# A minibinder against L-ectoine synthase

Target, L-ectoine synthase: MIFRDIADILHTERDVHHEYYRSTRLLLAEDGAGVGLTDTTLNPGTKAAYGYPDRTEIAYCLSGAATAVDLETGEEHAVGPGVLWVAPPGSRFTLAVTEPTRLICVFDPPIEGTGDRRTGPVRR

Starting binder: METKAQRIARELLESDDPYHEVRLRSEADAKELWELLIDYGHNVIFAQKDGEFVVIFIPYSAASR

This is the structural model for those sequences.
């Protein structure tokens, strides 16, 4: 049994902060749970494109407000508390965030959690 | 002829770095850069901060790690 309290992983390497989002990695590939799981907050005033070529992302909104656009169909969806979406492999979508938006994100296969670490200088 | 955004996109796509942050004074350049990158990253962010326009690019090649 894996038991993990988010309070125990805050301010560790599993707790990734960027200026425009925060992602706390409750489950990673190394944990062996079969999926990845993050507690993620998106900052308001951002617009971002998402999607993985080789994994499914499931997102469930706990709080906030955003507009999702499916880039393949152009369909627009309101995101707010209680809304869930599934992004299959190869899907592309955008989120335009208007309030701080907290999501539980599930990844199949699980993520390794190292791909968004800052490693270089800010380019101008 | 290559625009500023096209040059930056080419350089980022040739890099091995898993995370890129670009700050530009031109909204048009930042939007062009964002559009050039959205097919190559699992997370491509456009934002505005402190009178600048910011593009964050996390390439798919970094996601495989």
């Amino acid at each position: 049994m894996i038991f993990r309290d988010i309070a125990d992983i805050l301010h560790t390497e599993r707790d990734v902060h960027h200026e425009y989002y925060r992602s706390t990695r409750l489950l990673l590939a190394e944990d062996g749970a079969g999926v990845g799981l993050t507690d993620t907050t998106l900052n308001p005033g951002t617009k971002a494109a998402y999607g993985y070529p080789d994994r499914t992302e499931i997102a469930y909104c706990l709080s906030g407000a955003a507009t999702a656009v499916d880039l393949e169909t152009g369909e627009e969806h309101a995101v707010g508390p209680g809304v869930l979406w599934v992004a299959p492999p190869g899907s592309r979508f955008t989120l335009a965030v208007t309030e701080p938006t907290r999501l539980i994100c599930v990844f199949d296969p699980p993520i390794e959690g190292t791909g968004d670490r800052r490693t270089g200088p800010v380019r101008r | 002829m290559e625009t500023k955004a096209q040059r930056i996109a080419r350089e980022l796509l040739e890099s091995d770095d898993p995370y890129h942050e670009v700050r530009l004074r031109s909204e048009a350049d930042a939007k062009e850069l964002w559009e050039l990158l959205i097919d190559y990253g699992h997370n491509v962010i456009f934002a505005q901060k402190d009178g600048e326009f910011v593009v964050i690019f996390i390439p798919y090649s970094a996601a495989s790690r």

All structures and binding effects described here were predicted by computation, and none was measured in a laboratory.

## The loop before strand 1 and the target's tail

The first step, Y19D, sent computed binding down. Binder Y19, in the loop before strand 1, had rested against target H18 and against D116, R117 and R118 in the target's C-terminal tail. With aspartate there, the binder could not be placed reliably. A short carboxylate probably could not replace the ring's broad surface, even beside two arginines. The starting design remained the parent sequence.

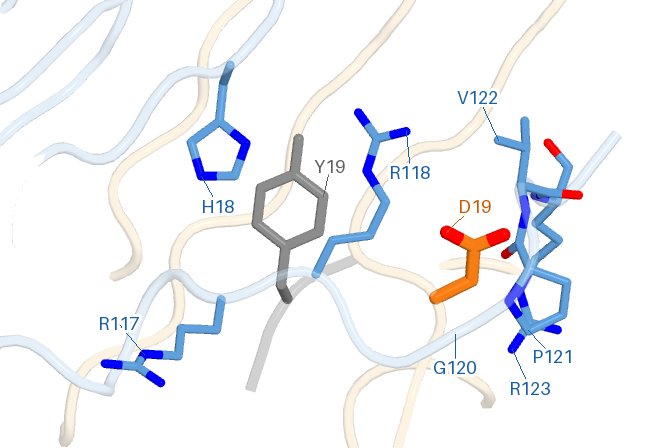
Y19D overlaid on the parent's pose near target H18, R117 and R118, with the old side chain gray, the new one orange and target residues blue. The close-ups each come from a single predicted structure, whose polar contacts are dashed; the text follows the consensus of the predictions, so the two can differ.

V22Q/R23Q/N43W gave a predicted loss. On binder strand 1, Q22 still touched target R123 and Q23 kept the backbone hydrogen bond to it, but the salt bridge from position 23 to target E19 disappeared. Target R123 also traded binder E11 for D17 as its salt-bridge partner. On strand 2, W43 reached target Y21 and L42 as well as Y50, apparently too little compensation.

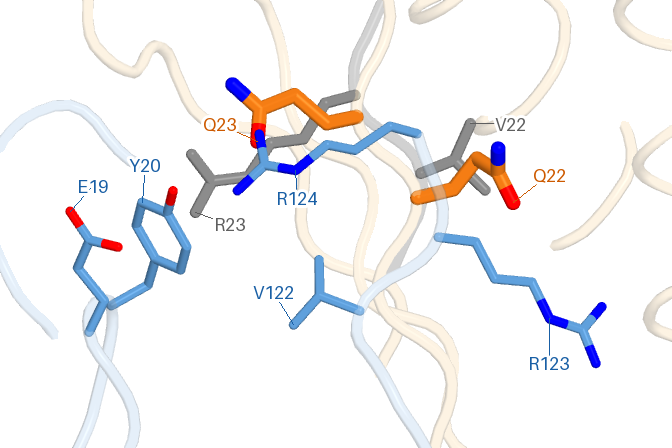
V22Q and R23Q beside target E19, V122, R123 and R124.

## Helix 2, strand 2 and the target's strand edge

With W34F, computed binding went up, and the variant became the parent sequence. The helix 2 tryptophan had covered target A48, A49 and T94, whereas phenylalanine met only A48, and binder Y60 lost its contact with target Y52. These contacts do not explain the gain, though a smaller ring may have fitted more easily against the target's strand.

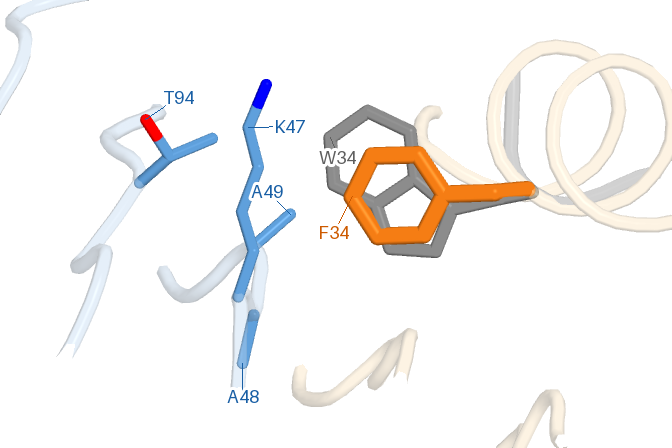
W34F with target K47, A48, A49 and T94.

E11Y/F34M/Y60F brought a large predicted loss and no dependable model of the complex. In the parent, binder E11 formed a salt bridge with target R123, F34 lay on target A48, and Y60 hydrogen-bonded to target R92. A charge, a ring and a hydroxyl went at once, so their costs could not be separated.

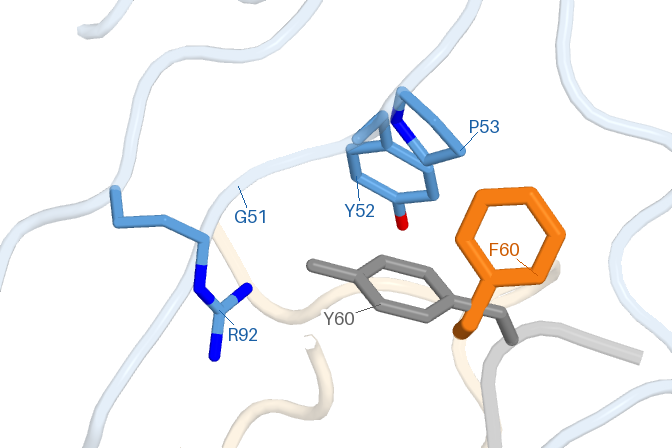
Y60F overlaid on the parent's pose near target G51, Y52, P53 and R92.

Next came N43V/V44H/A63L, which raised computed binding sharply and was carried forward. The backbone hydrogen bond to target A49 passed from binder position 44 to 43, suggesting that strand 2 had shifted register. Binder H44 settled among target Y20, A48 and Y50 and hydrogen-bonded to Y50, a fitting role for a polar ring among tyrosines. In helix 3, L63 lay against target Y52, which alanine had only grazed. Any of the three could have contributed.

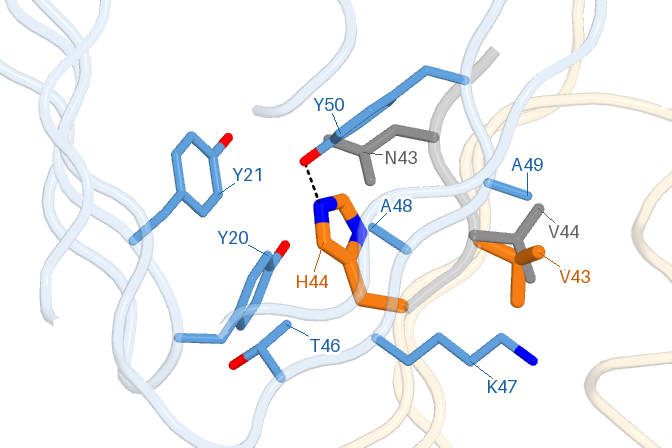
N43V and V44H with target Y20, A48, A49 and Y50.

Computed binding fell steeply with E11R/E21G/V43L. The binder adopted another pose, with L43 against target G51 and Y52 instead of paired with A49. Binder E11 and E21 had formed salt bridges with target R123 and R118, respectively, and neither replacement held a steady contact. Removing two acids opposite an arginine-rich tail was a plausible cause, though the leucine may also have mattered.

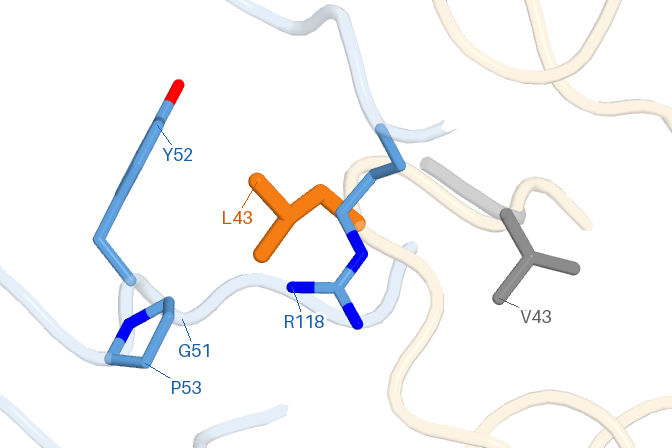
V43L near target G51, Y52, P53 and R118, with the parent binder overlaid on the variant's pose.

Y19Q/H44E/I58Y produced a large predicted loss and left the binder's position uncertain. It removed the binder rings that had met target H18 and D116 to R118 at one site and target Y20 and Y50 at another. It also enlarged the strand 3 residue next to target D116. Lost aromatic surface and crowding were both possible explanations.

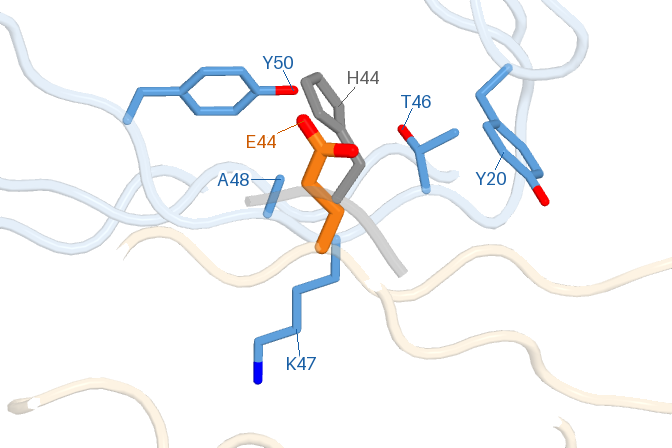
H44E among target Y20, T46, K47, A48 and Y50.

The single substitution H42I drove computed binding far down. Binder H42, near the start of strand 2, had touched target Y50 and Y52 while hydrogen-bonding to the backbone of G51. Isoleucine found no lasting partner, and the pose changed. This site probably favored a flat side chain able to form a hydrogen bond, and isoleucine offers neither feature.

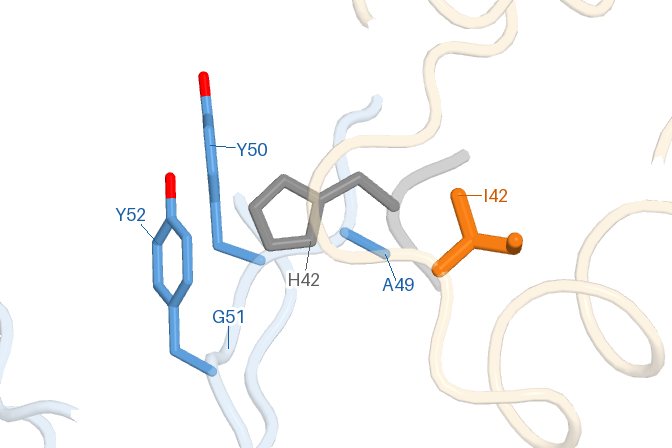
H42I beside target A49, Y50, G51 and Y52.

## The rim of the interface and its charged residues

For Y19M/V43L/H44R, the result was a large predicted loss, although most contacts survived. Binder M19 kept the tyrosine's neighbors without its hydrogen bond to target H18. Binder L43 kept the backbone bond to target A49 but no longer nestled against it, and R44 still bonded to target Y50 while exchanging Y20 for Y21 and T46. Such modest changes did not readily account for the size of the drop.

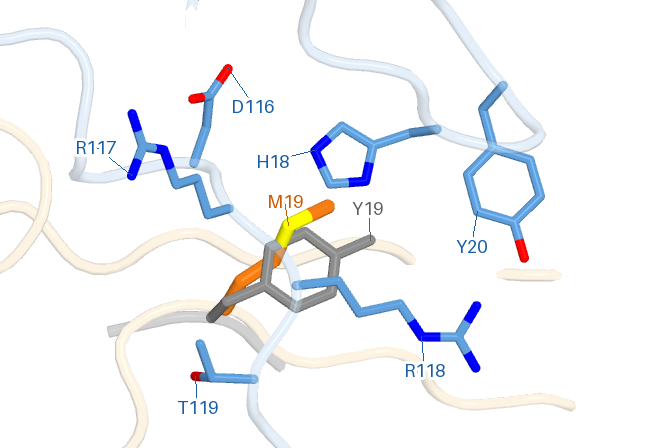
Y19M with target H18, D116, R117 and R118.

Y19F/I38L/Y60M yielded a predicted gain and became the parent sequence. Binder F19 let go of target H18 but stayed on D116, R117 and R118, so the hydroxyl appeared dispensable in this combination. Target R92 lost a salt bridge with binder D39 but acquired hydrogen bonds to the backbone of binder L38 and G41, plus a contact with M60. Binder H44 and F46 also picked up target Y21 and T46, respectively. No one substitution could be credited.

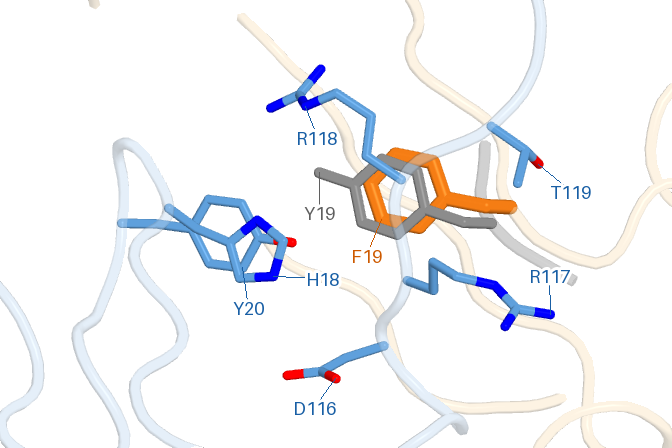
Y19F against target H18, D116, R117 and R118.

After E11D/D39L/I58W, computed binding was far lower. Binder D11, one carbon shorter than glutamate, no longer bridged to target R123, and neighboring L12 lost that arginine too. Binder L39 leaned on target R92, while W58 touched target D116 but not G115. Helix 1 losing its hold on the tail may have been responsible, but that change was not isolated.

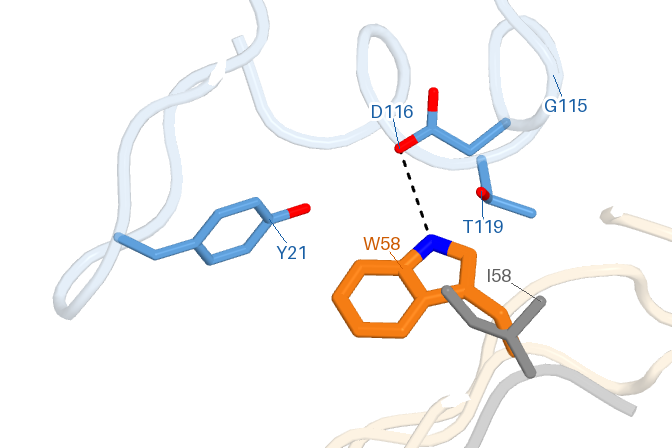
I58W near target Y21, G115, D116 and T119.

E52K lowered computed binding. The strand 3 glutamate had formed a salt bridge with target R124, and lysine made no stable contact in its place. Binder R23 also lost its bridge to target E19, and binder E21 came away from target V122. Reversing this charge seemed to loosen the neighboring grip on the tail as well.

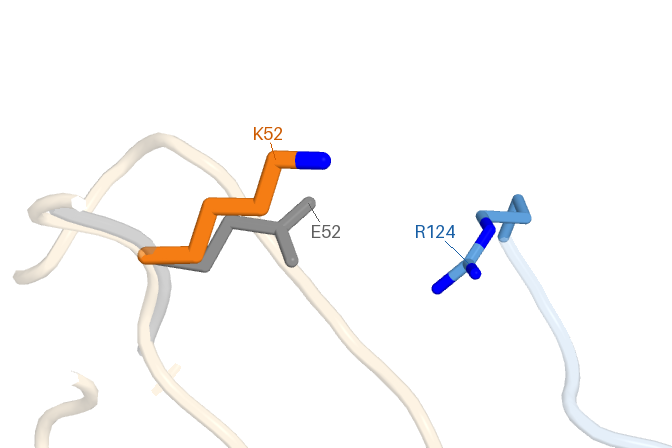
E52K with target R124.

## The tyrosine patch and the paired strands

A large predicted loss followed F19H/H42I/H44F, and no convincing pose emerged. Both strand 2 histidines were gone, and with them the side chains that had hydrogen-bonded to target G51 and Y50. The binder ring facing target D116 to R118 also became smaller and more polar. H42I had been very costly alone, so this step said little about the other two substitutions.

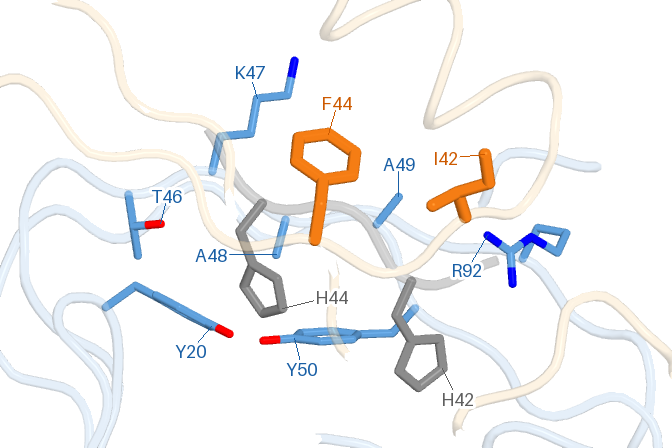
H42I and H44F overlaid on the parent's pose near target Y20, A48, Y50 and R92.

F34R/I45L/I58E sent computed binding far down, with the complex too uncertain to read contacts from. In the parent, binder F34 and I45 both touched target K47, and I58 lay against target G115 and D116. That arrangement would have put arginine beside lysine and glutamate beside aspartate, so charge repulsion was a reasonable guess.

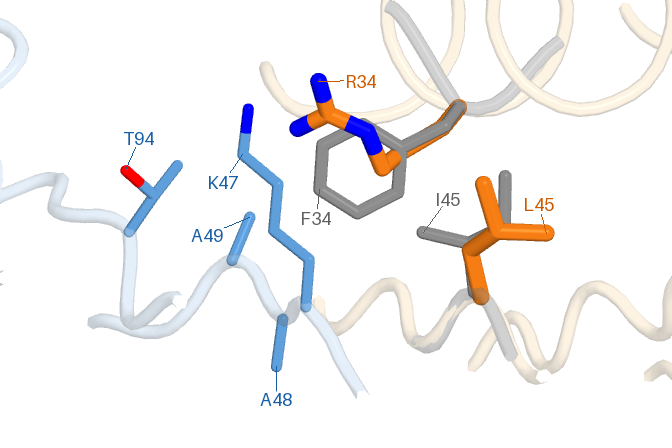
F34R and I45L overlaid on the parent's pose beside target K47, A48, A49 and T94.

## Helix 1, strand 1 and the terminal arginines

With L12W alone, computed binding dropped steeply. The helix 1 leucine had rested against target R123, but tryptophan made no consistent target contact. Binder E11 and V22 also lost target R123, and binder R23 lost target V122. New contacts from binder E21 and V54 to target Y20 did not compensate. The bulky indole probably disturbed the surface that cradled the tail.

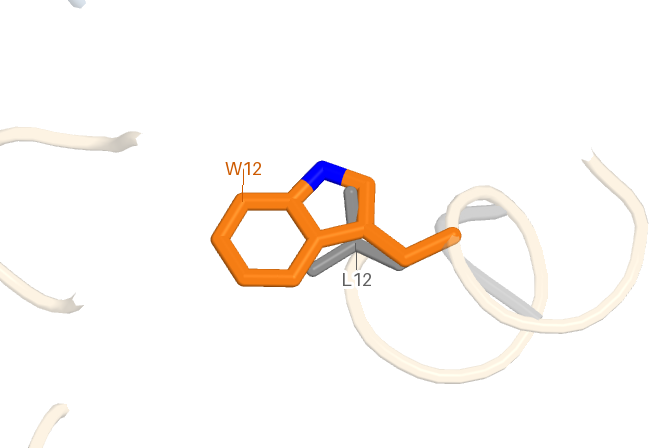
L12W with the parent binder overlaid on the variant's pose.

E21F/R23E/R65E came out as a predicted loss. Both strand 1 positions kept their backbone bonds to target R123, but their salt bridges to target R118 and E19 went, while binder E23 gained one to target R124. At the binder's C-terminus, E65 paired with target R55 but sat near the like charge of target E112. Strand 2 also shed two of its side-chain partners, target Y21 at H44 and target T46 at F46. The new ion pairs apparently did not repay these losses.

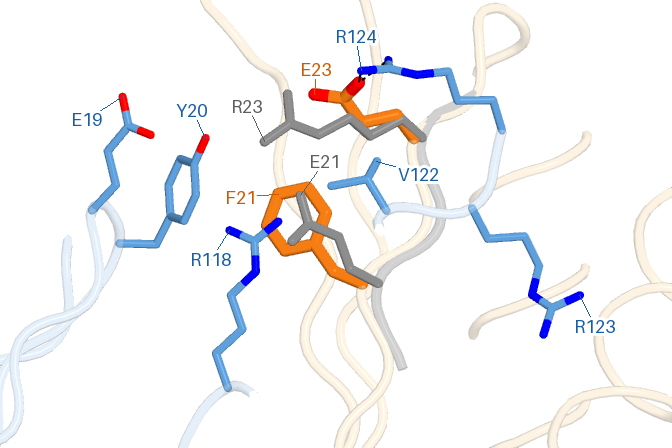
E21F and R23E with target E19, R118, V122, R123 and R124.

## The central strand and its flanks

The step F19E/F34Q/L63V caused a large predicted loss, and the binder had no well-defined placement. Polar side chains replaced the rings that had covered target D116 to R118 and target K47 and A48, while the side chain meeting target Y52 was shortened. The result echoed Y19D, although the acid at position 19 could not be blamed alone here.

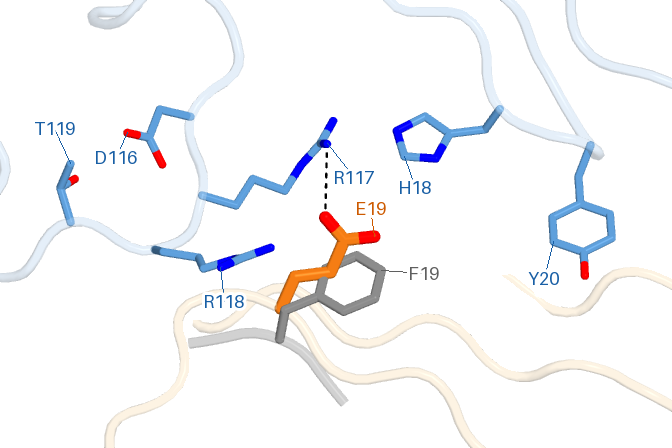
F19E near target H18, D116, R117 and R118.

V43E took computed binding far down, leaving no trustworthy pose. Binder V43 had lain against target A49 and paired with its backbone. Valine favors strand geometry and tolerates burial, so a longer, charged side chain may have upset that pairing.

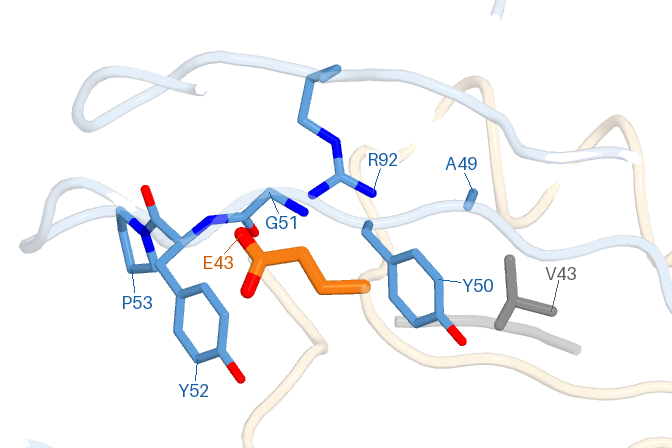
V43E overlaid on the parent's pose near target A49, Y50, G51 and R92.

E21D/E35Q/L63F led to a large predicted loss, and the complex could not be modelled with confidence. Binder E21 had bridged to target R118, E35 had only brushed target K47, and L63 had rested on target Y52. Aspartate may have fallen short of the arginine, or phenylalanine may have crowded the tyrosine.

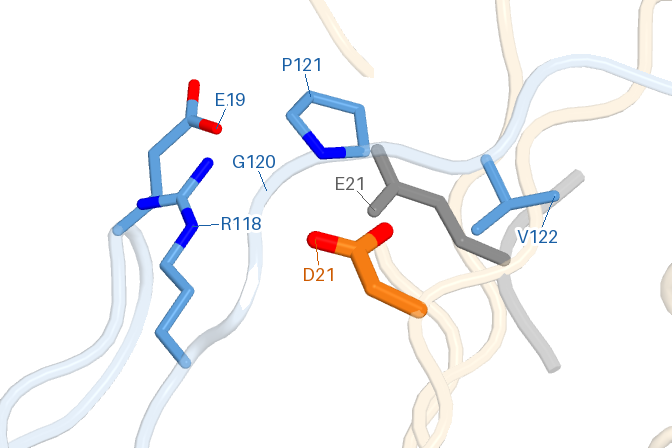
E21D with target E19, R118, P121 and V122.

## The interface as a whole

The best design combined W34F, N43V/V44H/A63L and Y19F/I38L/Y60M. Its computed binding was far above that of the starting design, and its interface was predicted with confidence.

Final binder: METKAQRIARELLESDDPFHEVRLRSEADAKELFELLLDYGHVHIFAQKDGEFVVIFIPMSALSR

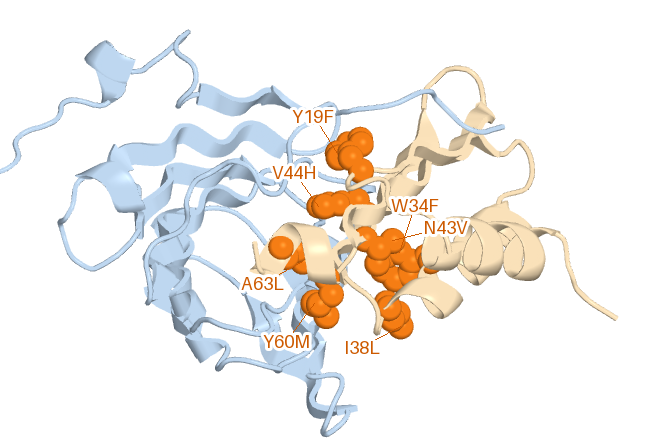
The final complex, with the target pale blue, the binder pale orange and side chains that differ from the start as orange spheres.

The predictions favored a binder that paired its backbone with the target in two places. At the first, binder strand 2 ran along target K47 to A49, with a compact valine at 43 and histidines at 42 and 44 offering both ring surface and hydrogen bonds to the target's tyrosine-rich patch. Around it, the preferred binder side chains were nonpolar and of moderate size: F34, L38, I58, M60 and L63. Single substitutions supported the choices at 34, 42 and 43, while the rest were judged only in combination.

At the second, binder strand 1 paired with target R123 in the arginine-rich tail. Here the predictions favored glutamates at binder positions 11, 21 and 52, facing target R123, R118 and R124, respectively, along with binder R23 opposite target E19, leucine at 12, and phenylalanine or tyrosine at 19. They argued against tryptophan at 12, an acid at 19 or 43, isoleucine at 42 and a positive charge at 52. Less directly, they also disfavored shortening or removing the glutamates at 11 and 21.